User: What surface of the target does this nanobody cover?

Model: It covers a largely helical, mostly hydrophobic face of a DUF2795 domain-containing protein from Actinomycetospora, with charged residues at the edges.

Target: MAAVLDGIDFPVRPWQIAAAADEFGVDALTRTKIAQIPDREYSDVFDIVVALTSTPAHLRSRRPL

Starting nanobody: QVQLQESGGGLVQPGGSLRLSCAASGSISDLLLVGWYRQAPGKQREPVAISLTEDYLGYAEPVKGRFTISRDNAQNKVYLQMNSLKPEDTAVYYCWLFDWATDEHSWGQGTQVTVSS

This is the structural model for those sequences.
């Protein structure tokens, strides 16, 4: 994951992070995590890592019954 | 599950410094993300500093230039050096580990940091 982030020019959106990850050939687990982060601009590595380590986006969009 | 124990909190005057330590009960490998979160009264727990690797460190905007995260993999310890402390830094600080493979979060018990004149 660090190598993917090293090649990125900020600010970035999730599709740009995914493209970089595909170029480096990350494993399926990492690709899935990238696909689940919120669709917004990310300003730095901290912003991305917080999103990648938070509750997946589909869980954040669901309301408890 | 790795157990975490924070230390180094306390009462300090504005402009002062503190060094927080976190001891892990198991190995801290390069496959684990490490960091510090904090929770002020009446607020949500927020990330403060994260180490992705020893070479990739990130900080929340309010602490940039004042706080430094580091790790000692040989001793399974994580540190947070806090300089130029402000009253708004008052919170319980939690050591944090994240297992990339399992999405599991590990939290310490927390250490209180109070910045008051």

Numbering is sequential along each chain. All structures here are modeled, and every verdict on binding is a prediction drawn from those models rather than a measurement.

User: What do L33F and F98L do?

Model: The binder's L33, in CDR1, grazes target V49 and T53, while F98, in CDR3, packs on T53. The pair is predicted to be neutral. F33 rests more fully on V49 and T53 and L98 still reaches T53, but binder H105 loses its hydrogen bond to the T53 backbone. Gains and losses may cancel, and the starting design remains the running best.

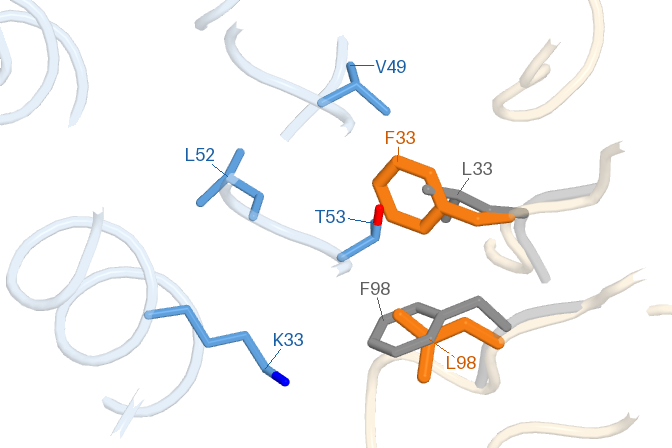
L33F and F98L near target V49 and T53, with old side chains gray, new ones orange and target residues blue. Dashes in these pictures mark polar contacts in a single prediction; only those that persist from model to model count as bonds in the text.

User: What about L33I with H105I?

Model: L33 has those light contacts, and H105 in CDR3 makes that backbone hydrogen bond. These replacements are predicted to be harmless but bring no gain, so neither is kept. Both isoleucines only brush target T53, suggesting the bond is dispensable.

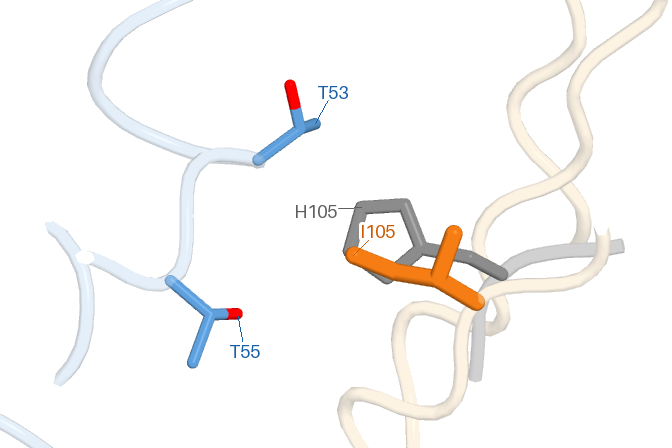
H105I beside target T53 and T55.

User: And L52F with G58L?

Model: Both are in CDR2, where the binder's L52 packs on target A2 and V49 and G58 hardly reaches F46. This variant is expected to be a stronger binder and becomes the running best. F52 spreads over target M1, A2, L5 and V49, and L58 covers V45, F46 and V49, although binder Y56 stops packing on D6. The larger side chains probably bury more hydrophobic surface, but their shares cannot be separated.

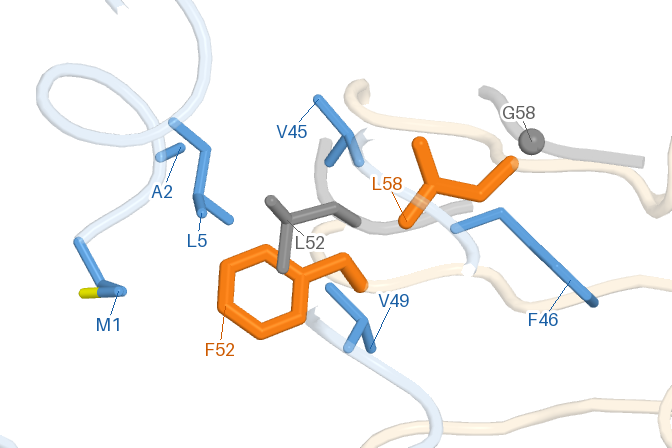
L52F and G58L with target M1, A2, L5, V45, F46 and V49.

User: How do L58I, Y59F and D103P fare?

Model: The new L58 covers target V45, F46 and V49, its neighbor Y59 skims F46, and D103 in CDR3 forms a salt bridge with target K33. The calculation strongly disfavors the combination and finds no reliable binding pose. Proline removes the charge and restricts the loop, and isoleucine branches differently from leucine, so either could contribute.

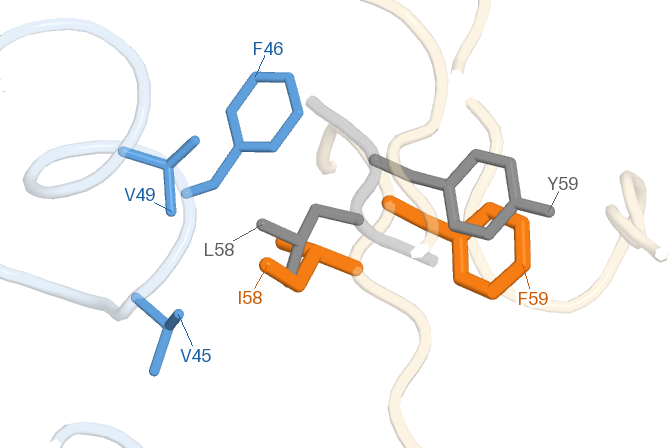
L58I and Y59F near target V45, F46 and V49.

User: What if L58M comes with W96F and W100I?

Model: Beyond L58's hydrophobic contacts, CDR3's W96 packs on target T53. W100 lies against target T30, K33 and L52, with a hydrogen bond to T30 and a backbone one to K33. The variant is predicted to be very harmful, and its placement is too uncertain to read contacts from. Shrinking both tryptophans plausibly strips away much of CDR3's grip.

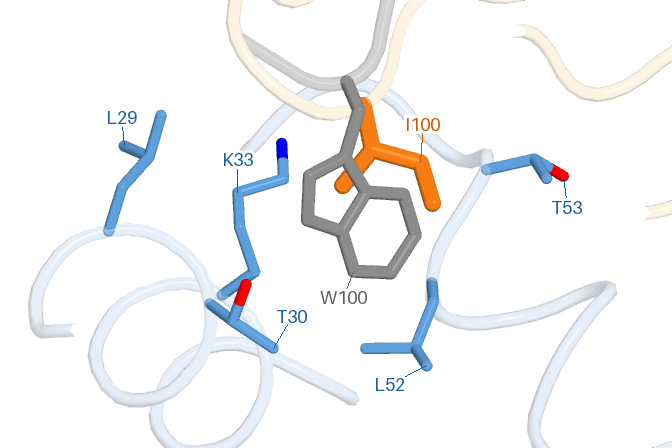
W100I among target T30, K33 and L52.

User: What happens with F98L and D103L?

Model: F98 rests on target T53, and D103 pairs with target K33. A much weaker binder is expected, with no dependable pose. Since F98L was tolerated alongside L33F, suspicion falls on the lost salt bridge, though that comparison involves a different background.

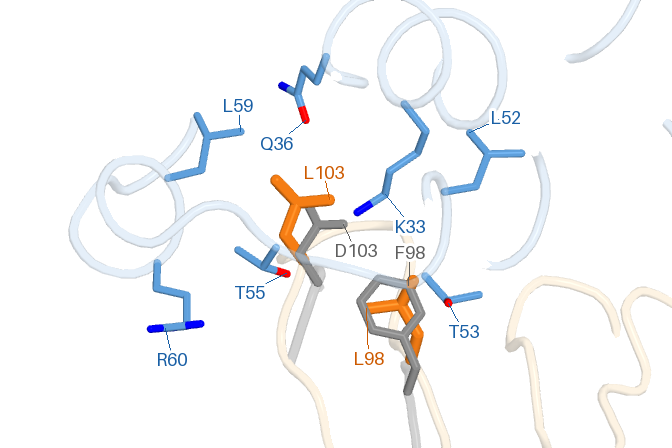
D103L and F98L near target K33, L52 and T53.

User: What do I50Q and F52Q do?

Model: In CDR2, I50 packs on target F46 and V49, and F52 on M1, A2, L5 and V49. The replacements are predicted to be severely deleterious, and the model cannot settle on a pose. Glutamine's amide needs hydrogen-bond partners, which these hydrophobic side chains probably leave it without.

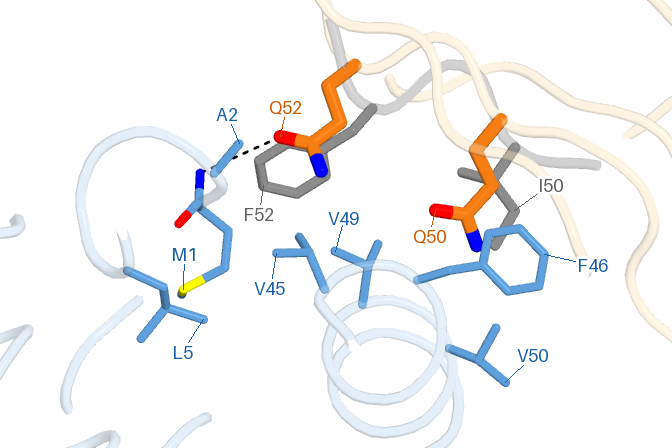
F52Q and I50Q facing target M1, A2, L5, F46 and V49.

User: And Y56L with W100M?

Model: In the running best, CDR2's Y56 packs on target A2, L5 and V45 and hydrogen-bonds to D6, while W100 spans target T30, K33 and L52. This pair is heavily disfavored by the calculation. L56 keeps only A2 and V45, M100 only packs on K33, and binder F52 loses A2, L5 and V49. Both ends of the interface seem to loosen, so neither replacement can take all the blame.

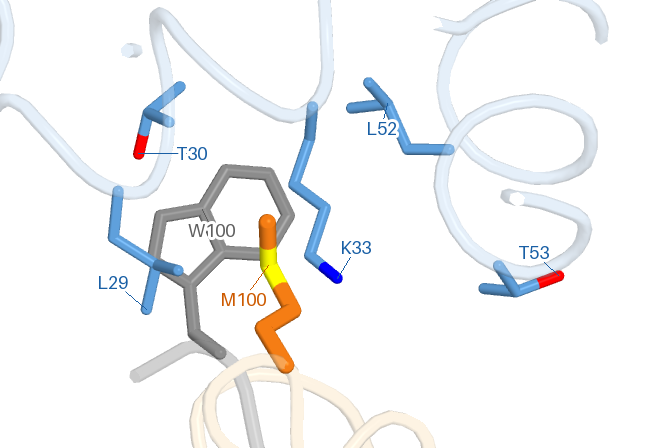
W100M beside target T30, K33 and L52.

User: How about Y56I with T102W?

Model: Y56 has the same contacts around target A2 and D6, and T102 in CDR3 has no steady partner. The variant is expected to be a weaker binder. I56 merely grazes A2, while W102 reaches the target's terminal L65. That distant contact apparently fails to repay what the short, branched isoleucine gives up.

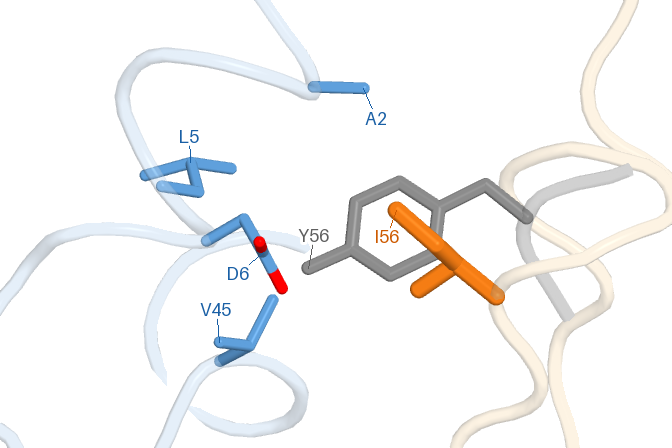
Y56I near target A2, L5, D6 and V45.

User: What does Y56M do with Y59F?

Model: Y56 again starts with its packing and its bond to target D6, and Y59 only skims target F46. This pair is predicted to be beneficial and becomes the running best. M56 packs on A2, L5 and D6, while F59 still hardly touches F46. Flexible methionine may fit well enough to make the hydrogen bond unnecessary, although removing the Y59 hydroxyl could also matter.

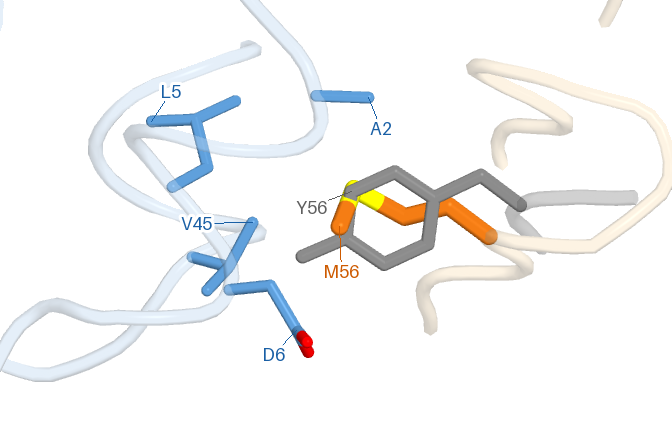
Y56M with target A2, L5, D6 and V45.

User: And S29T with A101F?

Model: The binder's S29, in CDR1, makes no lasting contact, and A101, in CDR3, brushes the target's L29. The prediction is neutral, so the running best stands. Binder T29 stays clear of the target, F101 packs on L29, and M56 loses D6. The added packing may be too peripheral to count.

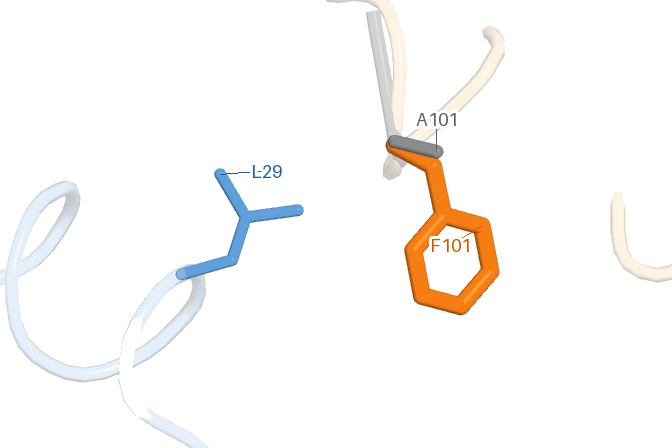
A101F beside target L29.

User: What about F52W and D103Y?

Model: F52 covers target M1, A2, L5 and V49, and D103 holds the salt bridge to K33. The variant is predicted to be very harmful. W52 touches the same residues, and Y103 packs on target L29 and K33 without a charge. Binder M56 loses L5 and D6, and W100 gains T53 but loses its bond to T30. The missing salt bridge, crowding by the larger rings, or both could be responsible.

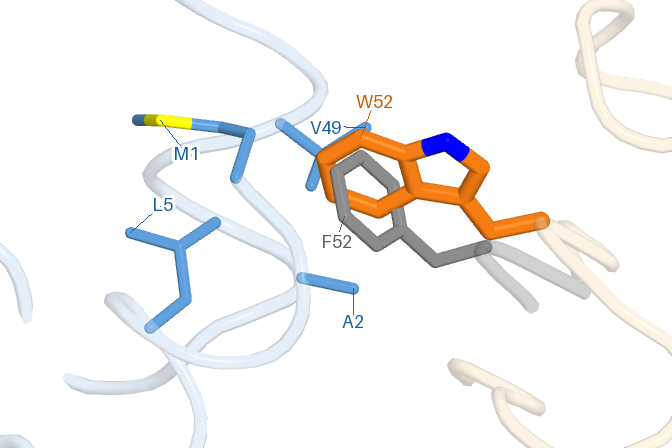
F52W against target M1, A2, L5 and V49.

User: How do F59Y and F98P fare?

Model: F59 lightly touches target F46, and F98 packs on T53. A far weaker binder is expected, and no credible pose emerges. Tyrosine at 59 was compatible with earlier poses, so proline is the likelier cause, as it removes the aromatic ring and may distort CDR3.

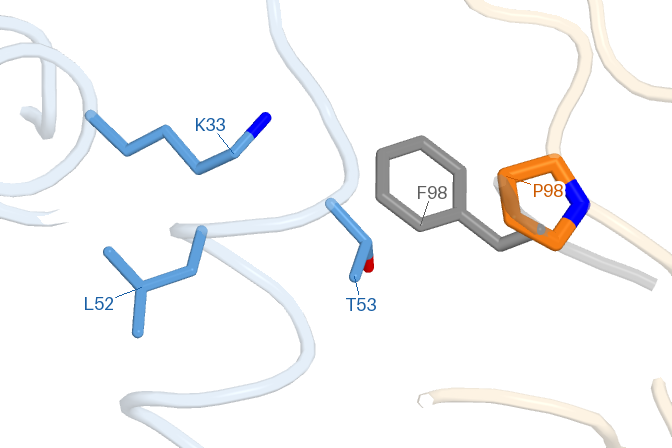
F98P laid onto the earlier design's pose, near target K33, L52 and T53.

User: What if E104K joins S29T and A101F?

Model: Binder S29 and CDR3's E104 have no steady target contacts, and A101 grazes target L29. The calculation neither favors nor disfavors the set, and it is not kept. As before, F101 packs on L29 and M56 loses D6. K104 finds no partner, which may be why reversing its charge matters so little.

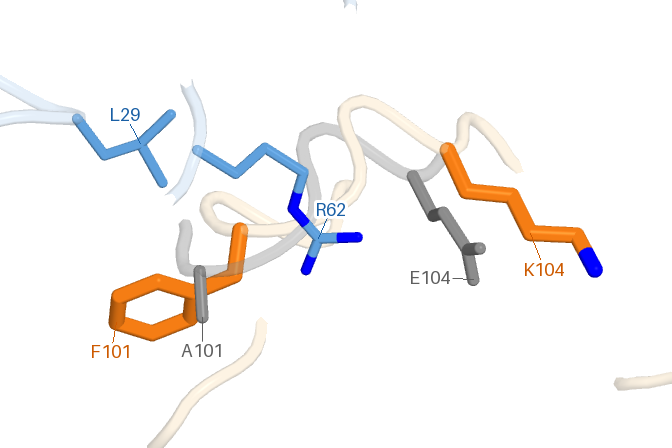
A101F and E104K with target L29 and R62.

User: And D55S with S29T and A101F?

Model: D55 in CDR2, like binder S29, lacks a steady contact, while A101 is just within reach of target L29. These replacements are predicted to be harmless, with no advantage over the running best. F101 again packs on L29, and S55 and binder T29 stay unengaged, so the charge at 55 looks unimportant.

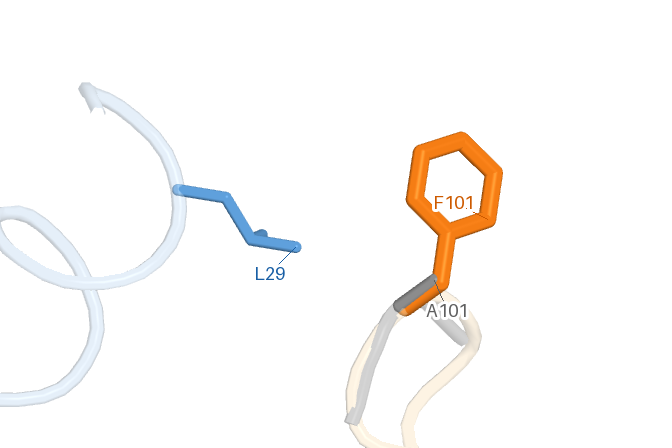
A101F next to target L29.

User: What do M56Y, F59Y and F98Y do?

Model: M56 packs on target A2, L5 and D6, F59 skims F46, and F98 rests on T53. The trio is predicted to be deleterious. Y56 regains the D6 hydrogen bond but packs only on A2, and Y59 still skims F46. Y98 keeps T53 and hydrogen-bonds to K33, while W100 stops packing on T30. Undoing an earlier favored pair could explain the drop, and the new hydrogen bonds apparently do not compensate.

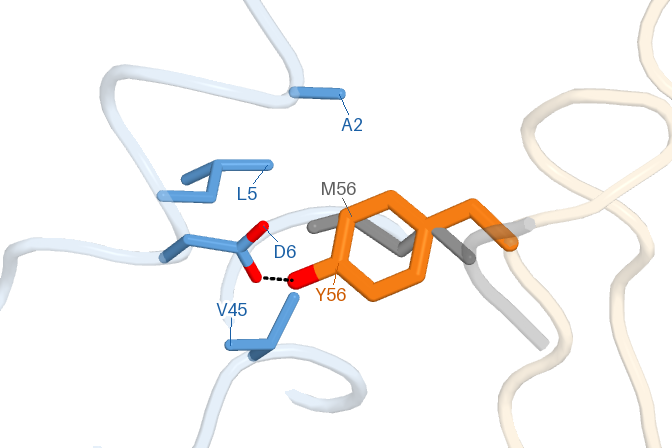
M56Y near target A2, L5, D6 and V45.

User: How about F98T with H105Y?

Model: Both old residues meet target T53, F98 by packing and H105 through a hydrogen bond to its backbone. The calculation strongly disfavors the variant and gives no trustworthy pose. Losing the H105 bond was tolerated before, so the small, polar threonine or the bulk of the tyrosine is a likelier cause.

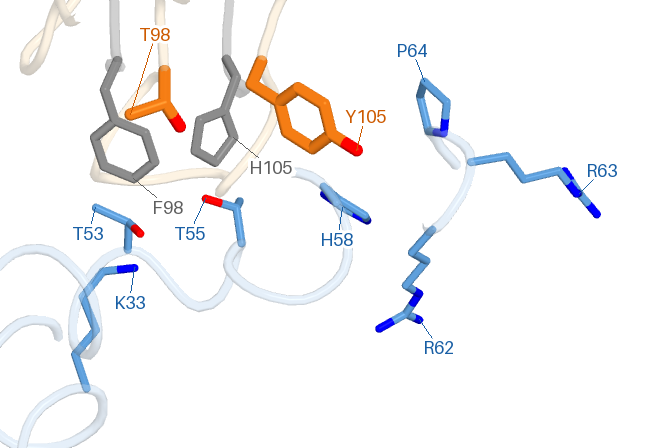
H105Y and F98T near target K33, T53 and T55.

User: And S29T with L31D and L32N?

Model: All three sit in the binder's CDR1, and none touches the target steadily. The set is predicted to be helpful and becomes the running best. The new residues make no steady contacts either, so the interface does not explain the gain. S29T has appeared in neutral variants, hinting that swapping the leucines for polar residues matters, perhaps through loop shape or solvation.

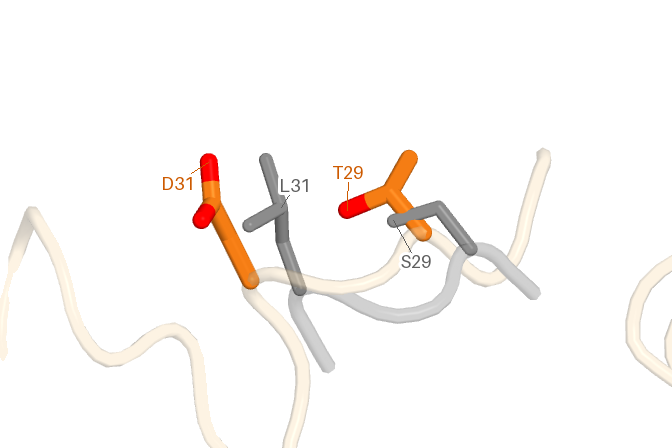
S29T and L31D, with no target residue close enough to be drawn.

User: What happens with F52Y, L58G and D103S?

Model: F52 covers target M1, A2, L5 and V49, L58 covers V45, F46 and V49, and D103 pairs with K33. This variant is expected to be a much weaker binder. Y52 packs on A2, V45 and V49 and bonds to the F46 backbone, G58 scarcely reaches F46, and S103 only hydrogen-bonds to K33. Elsewhere, I50 loses V49, M56 loses L5 and W100 loses its T30 bond, although W100 gains M1 and H105 packs on T53. Thinner hydrophobic packing and the lost salt bridge probably outweigh the additions.

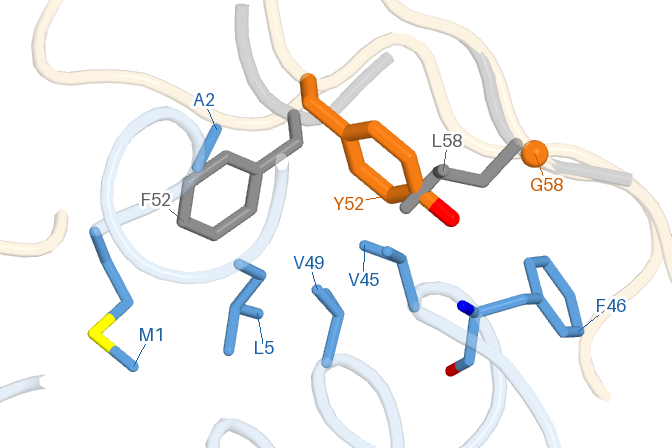
F52Y and L58G with target M1, A2, L5, V45, F46 and V49.

User: Which design is best overall?

Model: The one carrying S29T, L31D, L32N, L52F, Y56M, G58L and Y59F. It is predicted to bind far better than the start, with a confidently modeled interface.

Final nanobody: QVQLQESGGGLVQPGGSLRLSCAASGSITDDNLVGWYRQAPGKQREPVAISFTEDMLLFAEPVKGRFTISRDNAQNKVYLQMNSLKPEDTAVYYCWLFDWATDEHSWGQGTQVTVSS

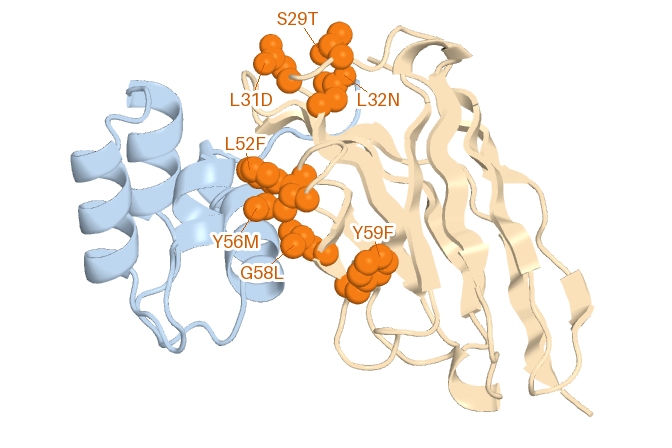
The final complex, with the target pale blue, the binder pale orange and the side chains that differ from the start as orange spheres.

User: What does this target want from a binder?

Model: The predictions favor broad hydrophobic coverage of target M1, A2, L5, V45, F46 and V49 by CDR2, with isoleucine at binder position 50, phenylalanine at 52, methionine at 56 and leucine at 58. Framework P47 and A60 add packing on F46, and K64 forms a salt bridge with target D44, though binder E61 puts a like charge nearby.

In CDR3, they favor W100 against target T30, K33 and L52, large hydrophobic side chains at 96 and 98 over T53, and aspartate at 103 opposite K33. Every variant replacing W100 or D103 is strongly disfavored, though each carries other replacements too. Away from the interface, the calculation prefers polar residues at CDR1 positions 31 and 32, tested together with S29T.

The predictions argue against polar side chains on the hydrophobic patch, proline at 98 or 103, and trading close packing or the K33 salt bridge for extra hydrogen bonds. Added bulk at the rim, as at position 101, brings no predicted gain.